# Nanobody variants against PqqA binding protein

The target is PqqA binding protein from Pseudomonadota, possibly a single domain of it: MGEPRRVAFDHSVPLSIAKYFRFQWEPAQNCHVLLYPEGMVKLPGSAGEIMKRVDGTKSLDSIVEALQSAFPEAPDLRADVVDFLEVAHGNGWIRPANAQ

The starting nanobody, numbered sequentially along its chain: ELQLVESGGGLVQAGGSLTVSCAASGFSIYFLTLGWSRQAPGKERELVAYIIFGETTFYEDTVKGRFTISRDNAKNTLYLQMNSLKPEDTAMYYCARIYLNTGREVYWGQGTQVTVSG

In silico complex, binder last:
């Protein structure tokens, strides 16, 4: 069975969306997207909610806190947010502040 | 009380279709990685499909193209649509929360039986 590639990073450093992409809401797709020269990545549902908080000022730790506050019916989300952001890092969608 | 309850199993003829459901209560599934596993008599439980954030799906080779995992966040429910069923799909089906970094699978329900005859 397949699994997504994950690349770890320091959870305490601020995260931004990589400059290759433009993050926006796309009405035609009814979801958030990452636009790039050859196409787009769809970020439906919870993927869009997490990426909305990748604003260059928040670390993974801070994003978890913001999501737990905004979605009080969610269980402990830390593991799921780590998994998502490590996949996003592996795809080159996000850039941790100490990345070369 | 936190619960994941499987339902929708039954007896179906080979070549038929069936959808099983997993309803969550006491918590939201919106951010979770969730999956379906099955256990046939005398066999180990095997993960057959899972769905991560962004609605990306993964399937075991033996079910790929026949099974479709999906979720309805408004109903807080995970689904497995099974088409072109074969006798070897006969098993107890369980839903689980999946932790990708460790491969850990957490089960709460008792499963729903799917029996494929013929």
């Amino acid at each position: 069975m397949g699994e997504p590639r994950r690349v770890a990073f320091d959870h305490s450093v601020p995260l931004s969306i990589a400059k290759y992409f433009r993050f926006q809401w796309e009405p035609a797709q009814n979801c958030h997207v990452l636009l790039y020269p050859e196409g787009m990545v769809k970020l439906p549902g919870s993927a869009g909610e997490i990426m909305k908080r990748v604003d260059g000022t928040k670390s993974l730790d801070s994003i978890v806190e913001a999501l737990q506050s905004a979605f009080p019916e969610a269980p402990d989300l830390r593991a799921d947010v780590v998994d998502f952001l490590e996949v996003a890092h592996g795809n080159g969608w996000i850039r941790p502040a100490n990345a070369q | 009380e936190l619960q994941l309850v499987e339902s929708g199993g039954g007896l179906v003829q080979a070549g038929g279709s069936l959808t099983v459901s997993c309803a969550a209560s006491g918590f939201s599934i919106y951010f979770l990685t969730l999956g379906w596993s099955r256990q046939a008599p005398g066999k180990e439980r095997e993960l057959v499909a899972y769905i991560i954030f962004g609605e990306t799906t993964f399937y075991e080779d033996t079910v790929k193209g026949r099974f479709t995992i999906s979720r309805d966040n408004a109903k807080n429910t995970l689904y497995l649509q099974m088409n072109s069923l074969k006798p070897e799909d006969t098993a107890m089906y369980y839903c689980a929360r999946i932790y990708l970094n460790t491969g850990r699978e957490v089960y709460w329900g008792q499963g729903t039986q799917v029996t494929v005859s013929g």

All structures and binding outcomes here are computed estimates, not measurements.

## Step 1: Positions 52 and 53

The binder changes isoleucine 52 to aspartate and phenylalanine 53 to tyrosine. Ile52 grazes target Pro4, while Phe53 rests against target Asp83, Phe84 and Val87. In this binder, the pair is predicted to reduce binding sharply. No reliable pose emerges; added polarity near a hydrophobic patch may be responsible, but neither change is tested alone.

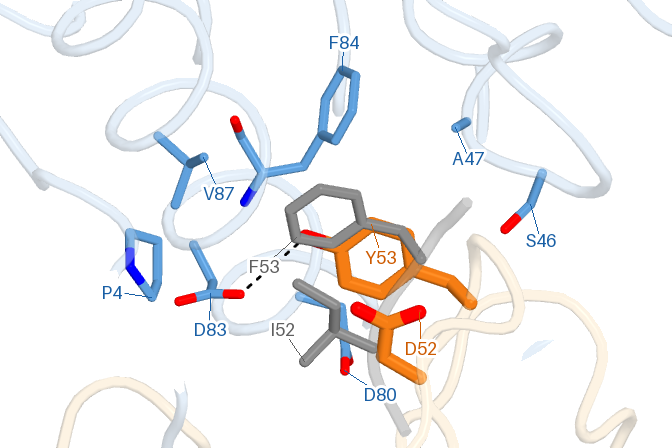
Isoleucine 52 to aspartate and phenylalanine 53 to tyrosine, with old side chains gray, new ones orange, and target residues including Pro4, Phe84 and Val87 blue. Dashes in these pictures mark polar contacts in a single prediction; some don't hold up in repeat predictions, and the text doesn't count them.

## Step 2: Position 30

The change is tyrosine 30 to phenylalanine. Tyr30 lies against target Gly45, Ser46, Glu49 and Phe71, hydrogen bonding to the backbone of the first two. The variant's predicted affinity increases, and it becomes the parent. Phe30 keeps the packing and its own backbone bond to Ser46, suggesting that the hydroxyl's bonds do not repay the cost of shedding water.

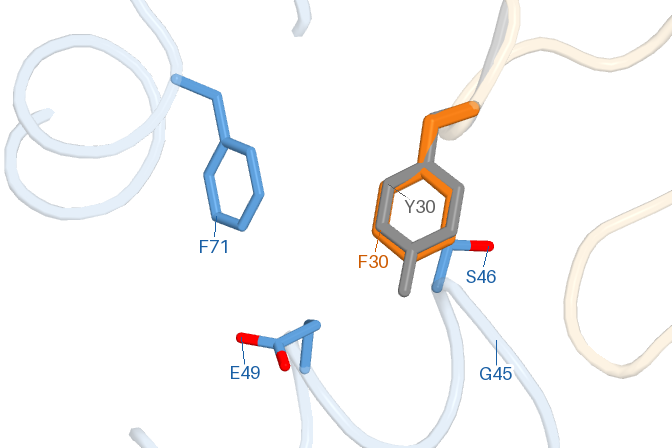
Tyrosine 30 to phenylalanine, beside target Gly45, Ser46, Glu49 and Phe71.

## Step 3: Position 30

Changing phenylalanine 30 to asparagine replaces the ring that meets target Gly45, Ser46, Glu49 and Phe71. When this is modeled, the complex is strongly destabilized. The binder has no dependable placement, probably because a small amide cannot supply the ring's packing surface.

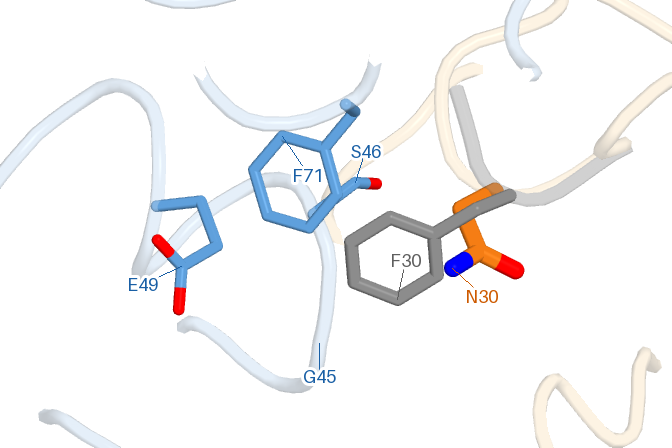
Phenylalanine 30 to asparagine, beside target Gly45, Ser46, Glu49 and Phe71.

## Step 4: Position 32

The change is leucine 32 to alanine, where the leucine leans on target Pro75. In this binder, alanine is predicted to reduce binding. It only brushes target Asp80, and binder Thr33 loses its backbone bond to that residue. Leucine's reach to Pro75 plausibly holds CDR1 in position.

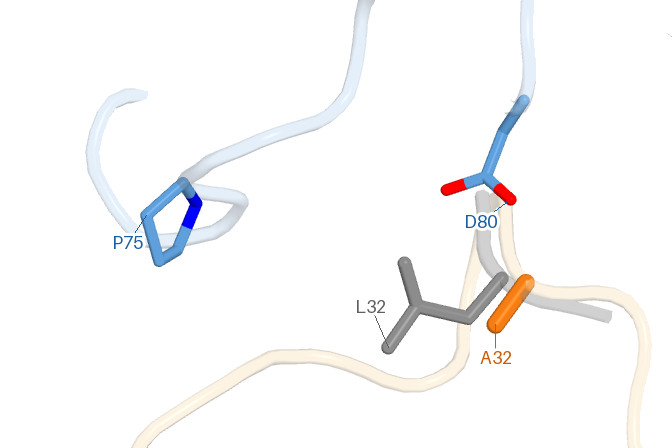
Leucine 32 to alanine, with target Pro75 and Asp80.

## Step 5: Positions 28 and 58

This step combines serine 28 to aspartate with phenylalanine 58 to lysine. Ser28 shares a backbone hydrogen bond with target Glu73, and Phe58 covers target Met1 through Pro4. The variant's predicted affinity falls steeply. With no trustworthy pose, repulsion from Glu73 and loss of aromatic packing both remain possible causes.

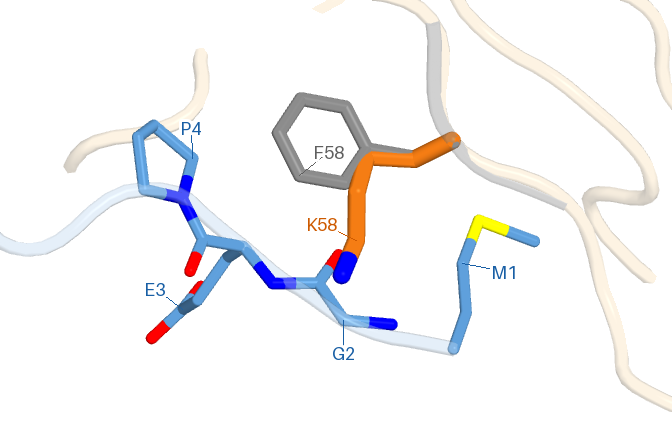
Phenylalanine 58 to lysine, overlaid on the parent's pose beside target Met1 through Pro4.

## Step 6: Position 101

The change is asparagine 101 to leucine. In this parent, Asn101 only skims target Arg6 and Asp83. When leucine is modeled, the complex's stability is essentially unaffected, and the parent stays. Leu101 settles against Arg6 while binder Leu100 loses its backbone bond to Asp83, so the effects may cancel.

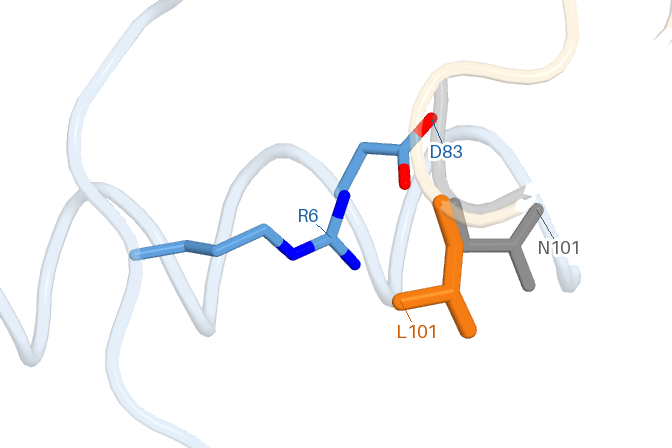
Asparagine 101 to leucine, near target Arg6 and Asp83.

## Step 7: Positions 28 and 59

Serine 28 to threonine accompanies tyrosine 59 to arginine. Ser28 contacts target Glu73, and Tyr59 just reaches target Met1. In this binder, the pair is not predicted to alter binding appreciably, and neither is kept. Thr28 retains the backbone bond to Glu73 and adds target Ala74. Arg59 forms a salt bridge with target Glu3, perhaps offset by lost contacts with target Met1 and Gly2.

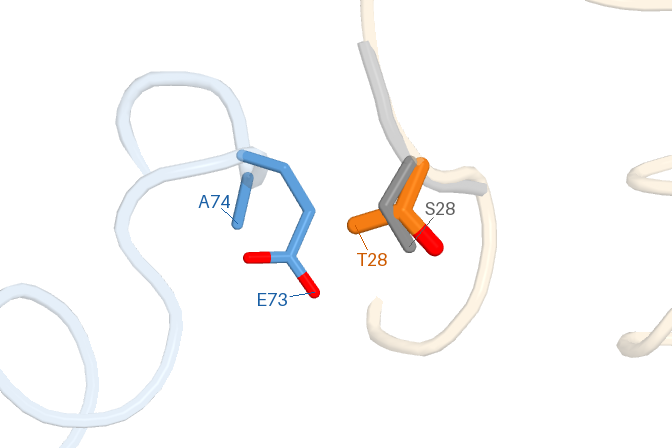
Serine 28 to threonine, with target Glu73 and Ala74.

## Step 8: Position 53

Changing phenylalanine 53 to lysine replaces the ring on target Asp83, Phe84 and Val87. The variant's predicted affinity decreases. Lys53 nonetheless reaches target Ser46, Ala47, Ile50 and Phe84 and forms a salt bridge with Asp80. Burying a charge among partly nonpolar neighbors may cost more than the bridge returns.

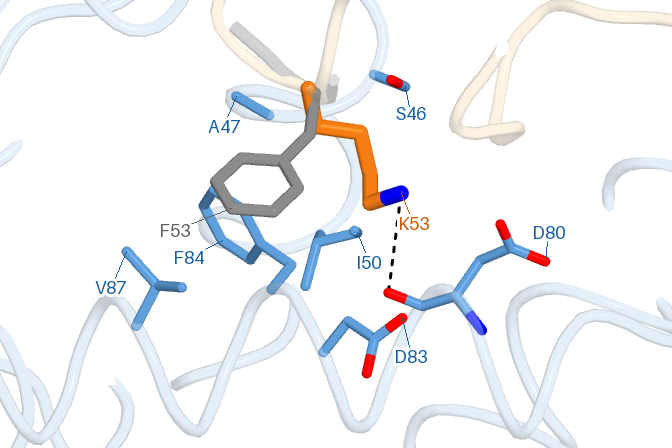
Phenylalanine 53 to lysine, among target residues including Ile50, Asp80 and Phe84.

## Step 9: Position 59

Tyrosine 59 to arginine now comes alone, replacing a glancing contact with target Met1. The modeled complex is about as stable as before, so the parent stays. Arg59 again pairs with target Glu3, while binder Leu47 and Tyr50 release Met1. This looks like an even trade along the target's N-terminus.

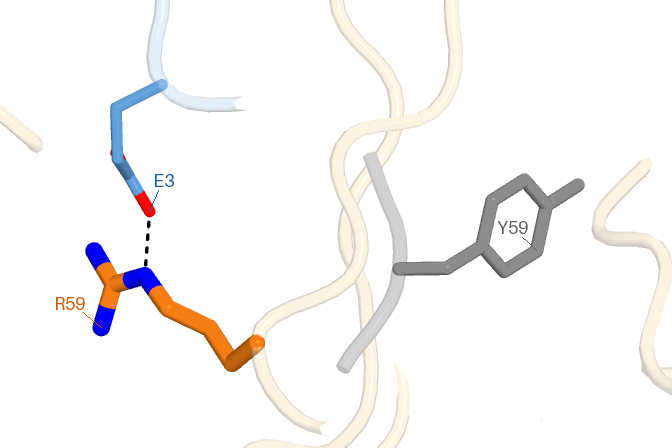
Tyrosine 59 to arginine near target Glu3, with the parent overlaid on the new pose.

## Step 10: Positions 54 and 98

The changes are glycine 54 to aspartate and isoleucine 98 to leucine. Gly54 lightly touches target Pro44, Ser46 and Ala47; Ile98 has no consistent partner. In this binder, the pair is predicted to boost binding, and both carry forward. Asp54 sits against Pro44, Leu98 grazes target Asp80, and the backbone of binder Phe53 gains hydrogen bonds to Ser46 and Ala47. CDR2 may be better seated, though the credit cannot be divided.

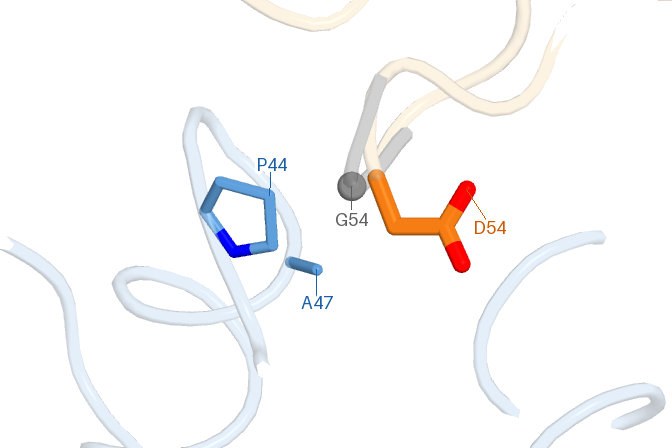
Glycine 54 to aspartate, beside target Pro44 and Ala47.

## Step 11: Positions 32 and 59

This step pairs leucine 32 to aspartate with tyrosine 59 to lysine. Leu32 rests on target Pro75, and Tyr59 hardly meets target Met1. The variant's predicted affinity drops sharply, and no credible pose results. Since position 59 tolerates arginine, suspicion falls on Asp32, which would put negative charge near target Asp80.

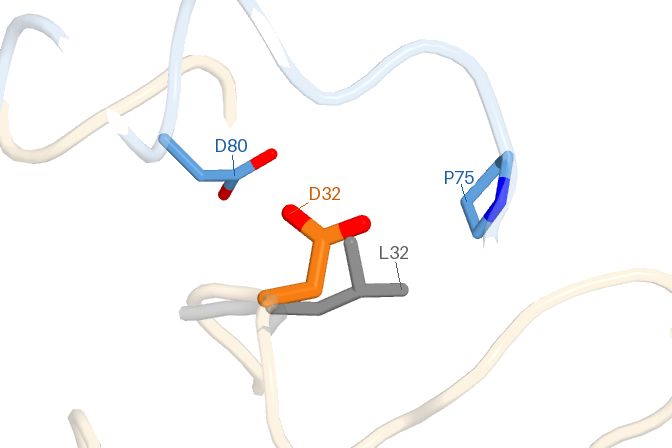
Leucine 32 to aspartate, overlaid on the parent's pose with target Pro75 and Asp80.

## Step 12: Positions 30 and 58

Phenylalanine 30 to tyrosine joins phenylalanine 58 to lysine. Phe30 contacts target Gly45, Ser46, Glu49 and Phe71, while Phe58 spans target Met1 through Pro4. When both changes are modeled, the complex is greatly destabilized. Tyr30 keeps the ring's packing, but Lys58 loses Glu3 and Pro4. Both may contribute, since tyrosine ranks below phenylalanine in step 2 and Lys58 also features in step 5.

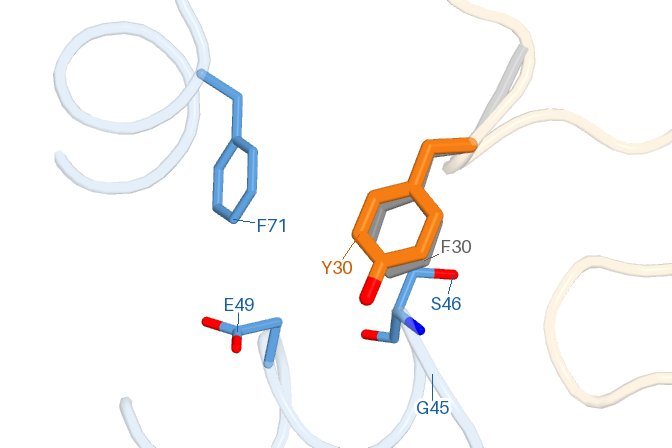
Phenylalanine 30 to tyrosine, beside target Gly45, Ser46, Glu49 and Phe71.

## Step 13: Position 56

The change is threonine 56 to isoleucine, at a position with no persistent target contact. In this binder, it is predicted to reduce binding greatly. Ile56 gains target Pro4, Phe84 and Val87, while binder Leu47 and Tyr50 lose target Met1. Similar losses are harmless in step 9, so the contacts do not explain this result.

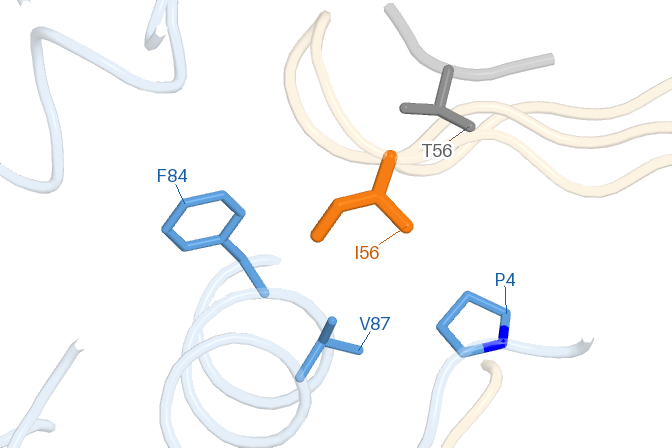
Threonine 56 to isoleucine, with target Pro4, Phe84 and Val87.

## Step 14: Position 53

The change is phenylalanine 53 to glycine. In this parent, the ring lies on target Phe84 and Val87, and its backbone bonds to target Ser46 and Ala47. The variant's predicted affinity increases, making it the parent. Gly53 scarcely reaches Ser46, but binder Thr33 gains a hydrogen bond to target Asp83, and binder Leu32 and Tyr50 meet target Asp80 and Pro4, respectively. Removing the side chain may let neighbors settle closer, which lysine would not allow.

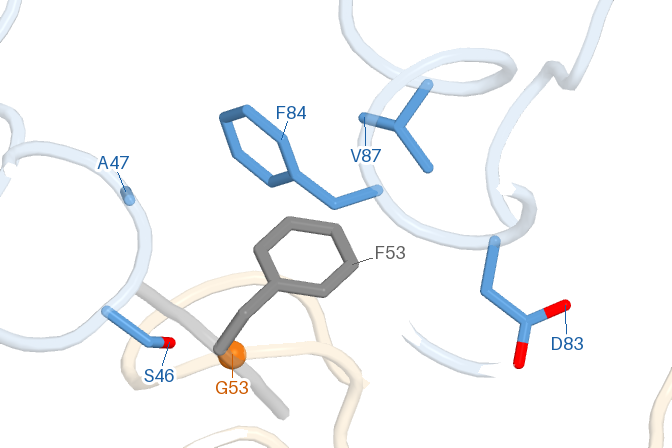
Phenylalanine 53 to glycine, with target Ser46, Ala47, Asp83, Phe84 and Val87.

## Step 15: Position 32

Changing leucine 32 to glutamine replaces a side chain that now touches target Pro75 and Asp80. When this is modeled, the complex is destabilized. Gln32 keeps Asp80 but loses Pro75. Alanine also loses the proline, suggesting that this nonpolar contact matters.

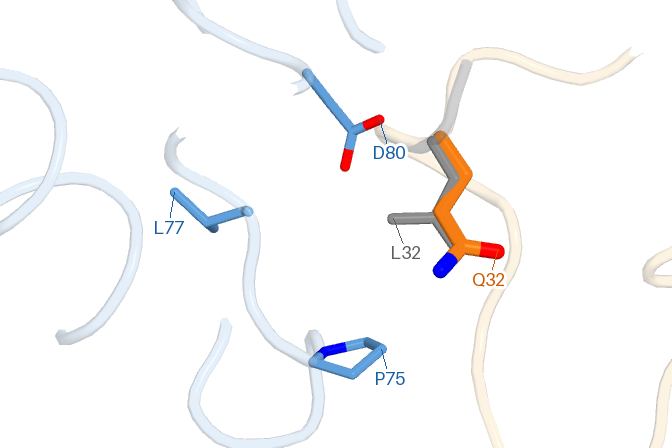
Leucine 32 to glutamine, near target Pro75, Leu77 and Asp80.

## Step 16: Position 101

The change is asparagine 101 to lysine. Asn101 now hydrogen bonds to target Arg6 and Glu86. In this binder, lysine is predicted to reduce binding. It forms a salt bridge with Glu86 but gives up Arg6. Repulsion from that arginine is a plausible cause, consistent with the earlier tolerance of neutral leucine.

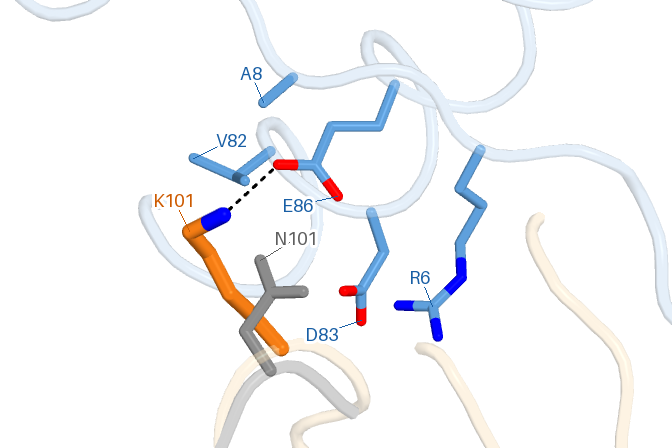
Asparagine 101 to lysine, among target residues including Arg6, Asp83 and Glu86.

## Step 17: Positions 27 and 97

This step combines phenylalanine 27 to threonine with arginine 97 to glutamine. Phe27 lies against target Pro75; Arg97 bonds to the backbone of target Asp76 and forms a salt bridge with Asp80. The variant's predicted affinity falls steeply, with no reliable pose. Losing the ring, the charge or both could account for it.

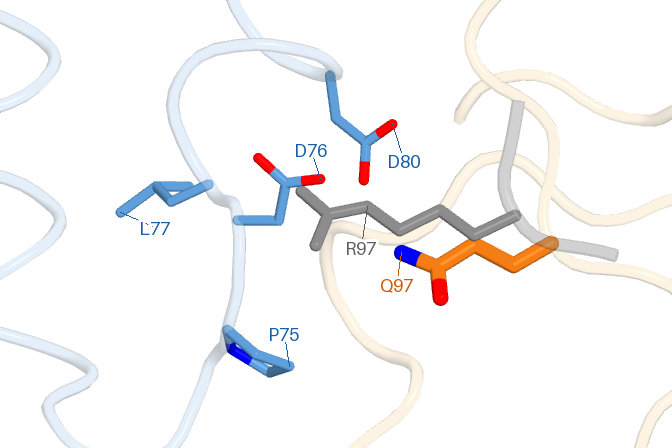
Arginine 97 to glutamine, with target Pro75, Asp76, Leu77 and Asp80.

## The top-ranked design

The step 14 variant ranks highest, with predicted binding far better than the start's and a confidently modeled interface. It carries tyrosine 30 to phenylalanine, phenylalanine 53 to glycine, glycine 54 to aspartate and isoleucine 98 to leucine.

Its sequence: ELQLVESGGGLVQAGGSLTVSCAASGFSIFFLTLGWSRQAPGKERELVAYIIGDETTFYEDTVKGRFTISRDNAKNTLYLQMNSLKPEDTAMYYCARLYLNTGREVYWGQGTQVTVSG

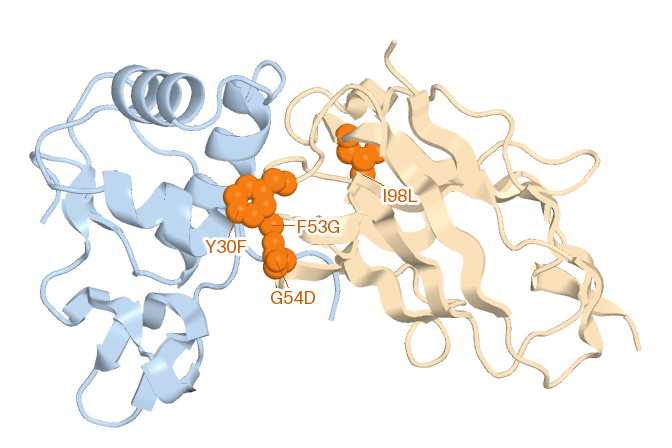
The final complex, with the target pale blue, the binder pale orange and side chains that differ from the start as orange spheres.

## What this target wants

The predictions favor a hydrophobic CDR1. Binder Phe30 suits the surface around target Gly45 and Phe71 better than tyrosine or asparagine, and Leu32 suits target Pro75 better than smaller or polar residues. Binder Phe31, never varied, covers target Ile50, Leu67 and Leu77, while binder Phe27 also meets Pro75.

The target's acidic helix takes polar partners: binder Thr33 and Arg97 engage its Asp80, and Thr33 also its Asp83, though neither is tested alone. Position 101 does best uncharged, with asparagine linking target Arg6 and Glu86.

In CDR2, the models favor glycine at 53, threonine at 56 and probably an aromatic ring at 58, with Asp54 supported only alongside Leu98 in CDR3. They tolerate Thr28 and Arg59, but disfavor lysine at 53 or 101 and isoleucine at 56, even though each of those three makes new contacts.